Client: My target is Ripening-related protein 1 from Pentapetalae, possibly a single domain of it: MKAFSMKNSVFLLAILVLTYTLHIEAQQCHPSGRIRGTNPPPDQCNQENDSDCCKNGKYYTTYKCSPPASSSTKATLTLNSFQKGGDGGAPSECDNQYHSDDTPVVALSTGWYSNGNRCLNYINIHGNGKSVKAMVVDECDSTMGCDSDHDYQPPCPNNIVDASKAVWKALGVPESDWGEMDIYWSDA

My starting minibinder has 65 residues: MEPMTPSEYRKRYQNAKRYYALQVARAPGLTGKFAVRNRRYIRDAEENIAALEAYRREHLPEVEN

Predicted complex (target, then binder):
């Protein structure tokens, strides 16, 4: 049928590709803005456990969302301490408790924290050929940073699982390699 | 808001109310940056509860809070 020729097939394919690409873009998490960093006042920013301090004139992207969660969500695993006397000095937001370095717990980027909806629920983390179940206890704030309220640290990226030492140990990562690695996670 | 079963809704609603109550209970003991942060968490918790209640009214009318 010449009316349903190669011209019609190319046109239909082009429409399908366009609608598919538009659909993909509509589902993506976009930045909410950016903030201009300032140097912390002296002794106001601690770099322990891979935390960085903001730098004067550097721009940091903010997010109110994260990539959509799925049965296999790509993330960056980072290292934090949630115990008393640890990095933050404050109890975890989900339960107002400290958590031992030996307990597999995480903080999630703002979009995955989901206004506390994941609080005290579990996720499965896959990395280094192993897996571990960890409880969500805190937020890694991706919406703000570089101010006294955030200890002059950059906003959290939107794709972070910020994990206790127990998580890193359970994944079998040598201590010399702790700090940052690619993982996949899912709701447990 | 993602689709929920009645059981999932009830669990999320209970968690949202507990989380809200926790953040409100923390408020009197906080000053400075921690008070500012806590006010944000309270507002976010209120918005989450409101969103859950709207979801229930529209999609789960048989469920009661």
């Amino acid at each position: 049928m010449k009316a349903f020729s190669m011209k019609n097939s190319v046109f239909l394919l082009a429409i399908l590709v366009l609608t598919y690409t538009l659909h993909i873009e509509a589902q993506q998490c976009h930045p909410s803005g950016r903030i201009r960093g300032t140097n912390p006042p002296p002794d106001q920013c601690n770099q322990e456990n891979d935390s960085d301090c903001c730098k004067n004139g550097k721009y940091y992207t903010t997010y109110k969302c994260s990539p959509p969660a799925s049965s296999s969500t790509k993330a960056t695993l980072t290292l934090n301490s949630f115990q008393k006397g640890g990095d933050g000095g404050a109890p975890s937001e989900c339960d107002n408790q400290y958590h031992s370095d030996d307990t597999p717990v995480v903080a999630l980027s703002t979009g995955w924290y989901s206004n506390g909806n994941r609080c005290l629920n579990y996720i499965n983390i896959h990395g280094n050929g192993k897996s571990v179940k960890a409880m969500v206890v805190d937020e890694c704030d991706s919406t703000m940073g570089c101010d006294s309220d955030h200890d002059y640290q950059p906003p959290c990226p939107n794709n972070i699982v910020d994990a206790s030492k127990a998580v890193w140990k359970a994944l079998g990562v040598p201590e010399s390699d702790w700090g940052e690695m690619d993982i996949y996670w899912s709701d447990a | 808001m993602e689709p929920m079963t009645p059981s999932e809704y009830r669990k999320r609603y209970q968690n949202a109310k507990r989380y809200y109550a926790l953040q409100v209970a923390r408020a009197p003991g906080l000053t400075g940056k921690f008070a500012v942060r806590n006010r944000r968490y309270i507002r976010d918790a209120e918005e989450n509860i409101a969103a859950l209640e709207a979801y229930r009214r529209e999609h789960l009318p048989e469920v009661e809070n």

What is the site like?

Consultant: It is mostly loop and rich in acids, including the target's E93, E139, D141 and D149, with Y113 and C119 offering less polar surface. The binder meets it with two helices, the first carrying Y19, L22, Q23 and R26, the second K33, R37, R40, Y41 and N48. Every structure and outcome here is a computed prediction, not an assay result.

Client: Taking the start as the reference, is L to R at position 22, with K to A at position 33, harmful or helpful?

Consultant: Harmful, the predictions suggest. The binder's L22 rests against the target's D95 and N96, while its K33 touches D149 and forms a salt bridge with D151. The candidate has no dependable pose, and I cannot tell which change is responsible.

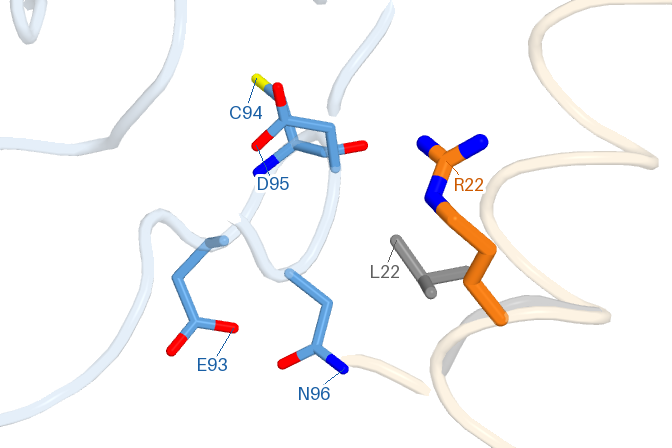
L to R at position 22, overlaid on the earlier pose near E93, C94, D95 and N96, with the old side chain gray, the new orange and target residues blue. The close-ups each come from a single predicted structure, whose polar contacts are dashed; a bond that most other predictions lack is treated as absent in the text.

Client: Would ordering K to F at position 33 give me a better binder than I have now?

Consultant: No, a worse one is predicted. A bulky, uncharged ring cannot pair with the target's D151 as lysine does, and may suit this acidic loop poorly. That is inference, since no reliable placement emerges.

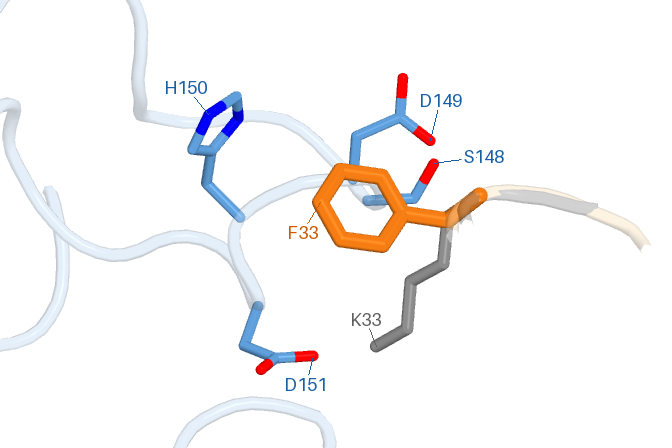
K to F at position 33, overlaid on the earlier pose near the target's S148, D149, H150 and D151.

Client: Tell me plainly whether Y to I at position 19 helps or harms binding.

Consultant: It is predicted to help, and becomes the reference. Tyrosine hydrogen-bonds to the target's Y113 and lies against Y113, G116 and C119; isoleucine keeps only C119. However, the binder's R18 gains a hydrogen bond to the C94 backbone, its Q23 gains one to E93, and its V36 reaches D149. Those gains may outweigh the local loss.

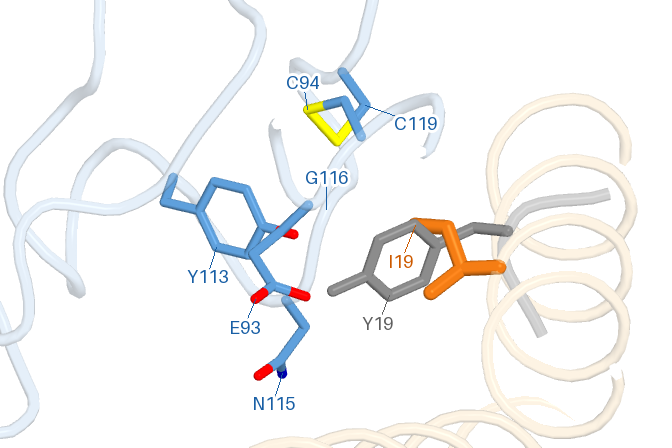
Y to I at position 19, with the target's E93, C94, Y113, N115, G116 and C119.

Client: Is K to A at position 33 harmful or helpful on this reference?

Consultant: Very harmful, by prediction. Alanine cannot make the salt bridge to the target's D151, and no trustworthy pose remains. With I19 in place, the binder seems to depend on that lysine.

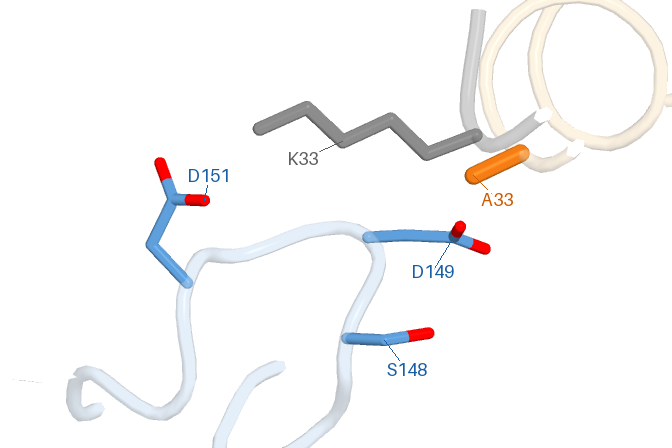
K to A at position 33, overlaid on the earlier pose near the target's S148, D149 and D151.

Client: Would ordering Q to K at position 23 get me a better binder?

Consultant: No, I would expect a far worse one. The binder's Q23 hydrogen-bonds to both the backbone and side chain of the target's E93. Lysine looks attractive beside an acid, yet the pose becomes uncertain. Perhaps the amide's length and geometry matter more than charge.

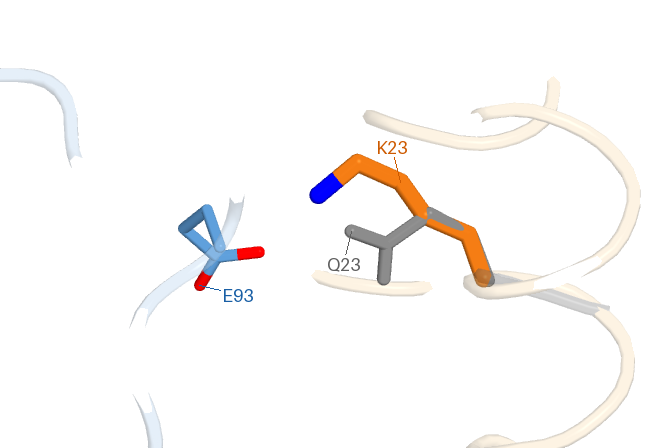
Q to K at position 23, overlaid on the earlier pose near the target's E93.

Client: Tell me plainly whether I to P at position 19 helps or harms.

Consultant: It harms predicted binding badly. I19 sits against the target's C119, whereas the proline candidate finds no convincing position. Proline lacks the backbone NH that a helix needs, so it probably distorts the first helix.

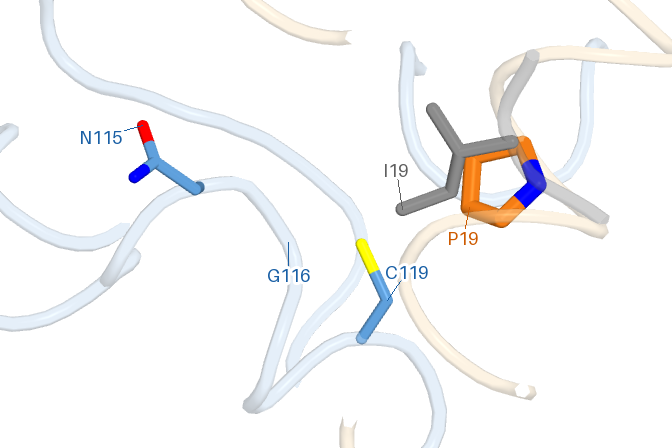
I to P at position 19, overlaid on the earlier pose near the target's N115, G116 and C119.

Client: Is N to Q at position 48 harmful or helpful?

Consultant: Strongly harmful, as modelled. N48, on the binder's second helix, touches the target's N115. Glutamine carries the same amide one carbon farther out, which may be too far, though there is no settled pose to check.

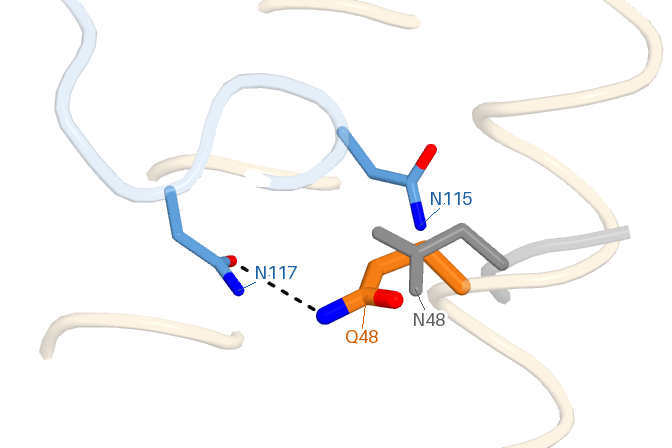
N to Q at position 48, with the target's N115 and N117.

Client: Would ordering K to N at position 11, with F to Y at position 34, give me a better binder?

Consultant: No, a roughly equivalent one is predicted, so the reference stays. Either residue at 11 only grazes the target's N121, and either ring at 34 leans on its A90. The binder's N15 gains a hydrogen bond to the C119 backbone, without evident benefit.

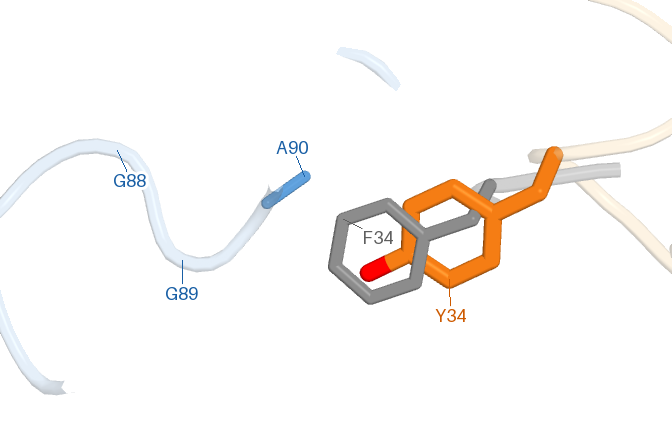
F to Y at position 34, with the target's G88, G89 and A90.

Client: Tell me plainly whether I to Y at position 19, with K to A at position 33, helps or harms.

Consultant: It helps greatly in the predictions, and this is the new reference. Y19 recovers its hydrogen bond to the target's Y113 and its fit against Y113, G116 and C119. A33 touches D147, giving up lysine's contacts with D149 and D151, while the neighbouring binder residue F34 settles onto S148 and D149. The binder's N15 switches its hydrogen bond from the G116 backbone to that of C119, and its Q23 and R26 lose hydrogen bonds to the E93 side chain and N96 respectively.

Since A33 fares badly with I19, the positions appear coupled. Tyrosine may anchor the first helix well enough for the second to benefit from a small side chain at 33.

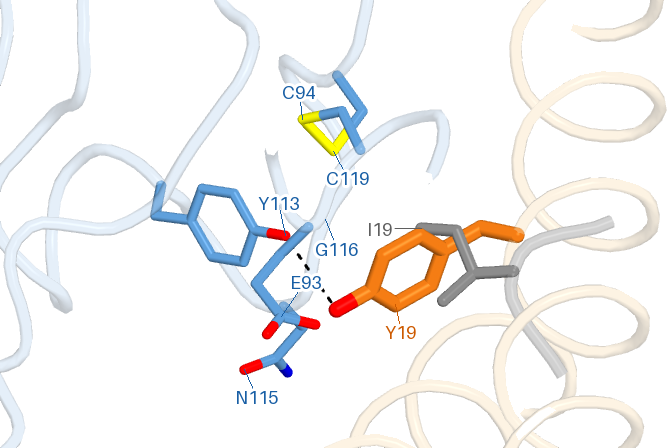
I to Y at position 19, with the target's E93, C94, Y113, N115, G116 and C119.

Client: Is F to L at position 34 harmful or helpful?

Consultant: Severely harmful, the modelling says. The binder's F34 covers the target's S148 and D149, and with leucine no credible pose survives. A broad, flat ring seems to provide something that a branched hydrophobic side chain cannot.

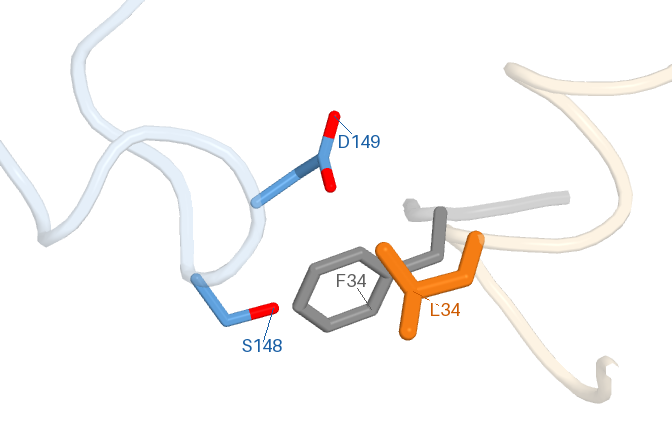
F to L at position 34, with the target's S148 and D149.

Client: Would ordering K to N at position 11, with V to L at position 63, give me a better binder?

Consultant: No, a much worse one by prediction. Neither original residue holds the target steadily, nor does L63 in the binder's tail. N11 gains a hydrogen bond to the target's N121, but the binder's N15 loses the C119 backbone, and its R18 loses the C94 backbone and L120. Those losses may explain the decline, though I cannot assign it to either change.

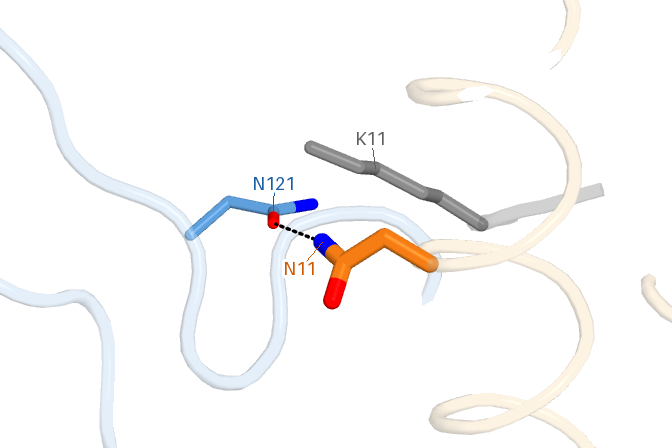
K to N at position 11, with the target's N121.

Client: Tell me plainly whether F to Y at position 34 alone helps or harms.

Consultant: Neither, really, as computed, so it is not kept. Tyrosine stays on the target's D149 but no longer rests on S148. Given the leucine result, the aromatic ring appears to be what counts.

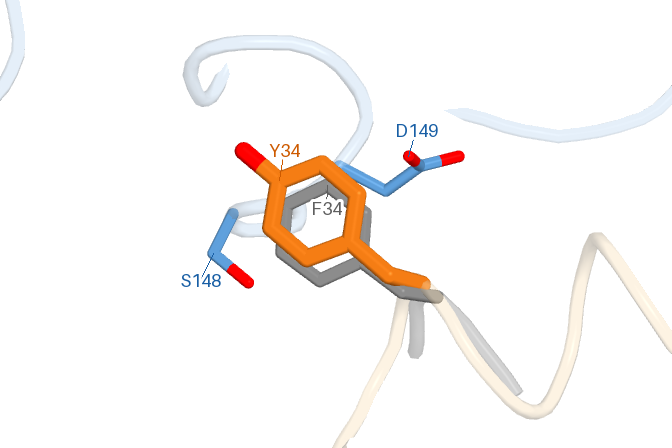
F to Y at position 34, with the target's S148 and D149.

Client: Is R to A at position 39 harmful or helpful?

Consultant: Predicted to be very harmful. R39, on the binder's second helix, has no lasting contact with the target, yet the alanine candidate cannot be placed reliably. The contacts do not explain this; the arginine might support the fold or add positive charge near an acidic surface.

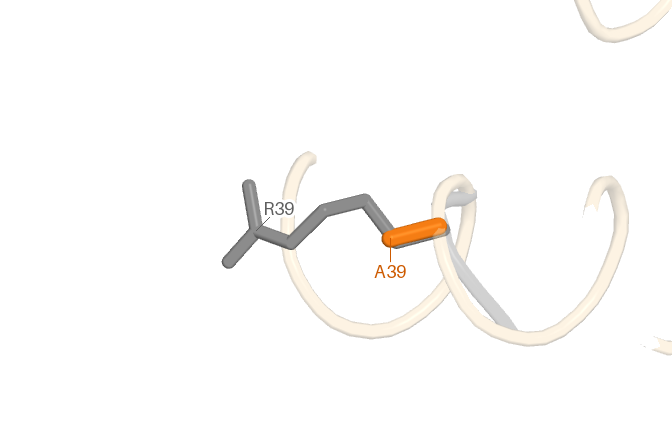
R to A at position 39, with no target residue close enough to be drawn.

Client: Would ordering Q to K at position 23 on the present reference give me a better binder?

Consultant: No, expect a worse one. Glutamine hydrogen-bonds to the target's E93 backbone. With lysine the binder adopts a different pose, where K23 hydrogen-bonds to the C119 backbone and N121 and touches L120. New contacts do not guarantee a better overall fit.

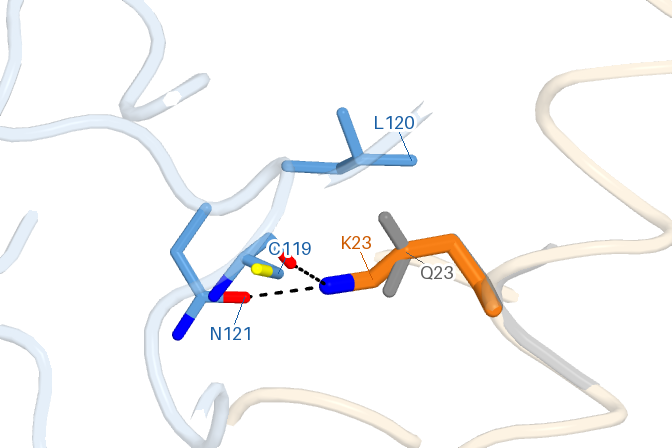
Q to K at position 23, with the old binder overlaid on the new pose near the target's C119, L120 and N121.

Client: Tell me plainly whether R to N at position 18, with F to Y at position 34, helps or harms.

Consultant: It harms modelled binding. R18 reaches the target's C94 backbone and L120, while the shorter asparagine holds nothing steadily. Y34 keeps D149 and hydrogen-bonds to the S148 backbone. Because Y34 alone is about neutral, losing the arginine is the likely cause.

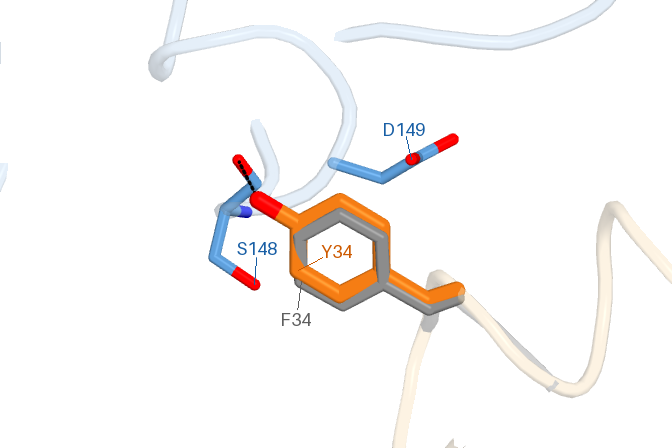
F to Y at position 34, with the target's S148 and D149.

Client: Is T to E at position 31, with F to Y at position 34, harmful or helpful?

Consultant: Neither, going by the predictions, and the reference stands. Position 31, in the loop between the binder's helices, makes no steady target contact with either residue. Y34 again touches the target's D149 and lets go of S148.

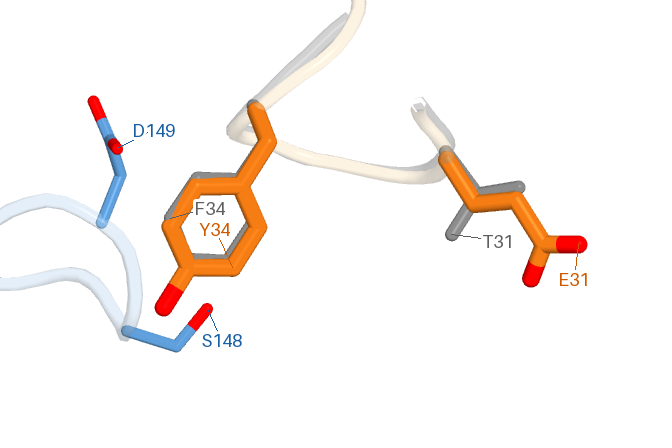
F to Y at position 34 and T to E at position 31, with the target's S148 and D149.

Client: Would ordering L to F at position 22 give me a better binder?

Consultant: No, the prediction is far worse. Phenylalanine keeps leucine's contacts with the target's D95 and N96 and adds C94. The binder's Y19 also gains N115, and its Q23 a hydrogen bond to E93. But its N15 loses the C119 backbone, and its R18 loses C94 and L120. The larger ring may push the first helix off those anchors.

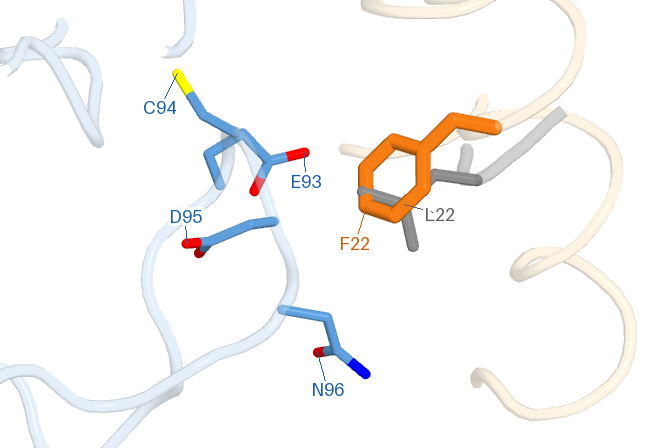
L to F at position 22, with the target's E93, C94, D95 and N96.

Client: Which design comes out best overall?

Consultant: The candidate combining Y19 and A33: MEPMTPSEYRKRYQNAKRYYALQVARAPGLTGAFAVRNRRYIRDAEENIAALEAYRREHLPEVEN

Because position 19 returns to tyrosine, it differs from the start only by K to A at position 33, yet its predicted binding is far better.

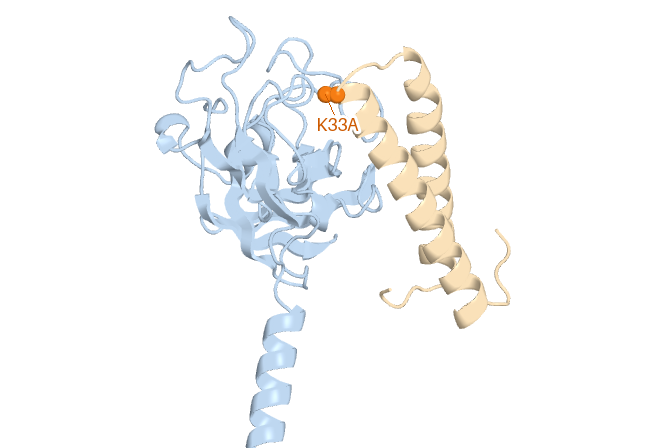
The whole final complex, target pale blue and binder pale orange, with the side chain that differs from the start as orange spheres.

Client: So what does this target want from a binder?

Consultant: On the binder's first helix, the predictions favor N15 and a long R18 bonding to the target's backbone at C119 and C94, Y19 against Y113, a moderately sized L22 against D95 and N96, and Q23 and R26 at E93.

On the second, they favor a small A33, provided Y19 is present, and an aromatic F or Y at 34 over D149. The binder's R37 and R40 form salt bridges with E139 and D141, R37 also pairing with D149, and its Y41 hydrogen-bonds to E139, though none of these is varied here. Keep the short amide of N48 near the target's N115 and N117, and keep R39 despite its lack of contacts.

The predictions argue against proline at 19, phenylalanine at 22 or 33, lysine at 23, leucine at 34, glutamine at 48, and any new contact that costs N15 and R18 their hold on the target's backbone.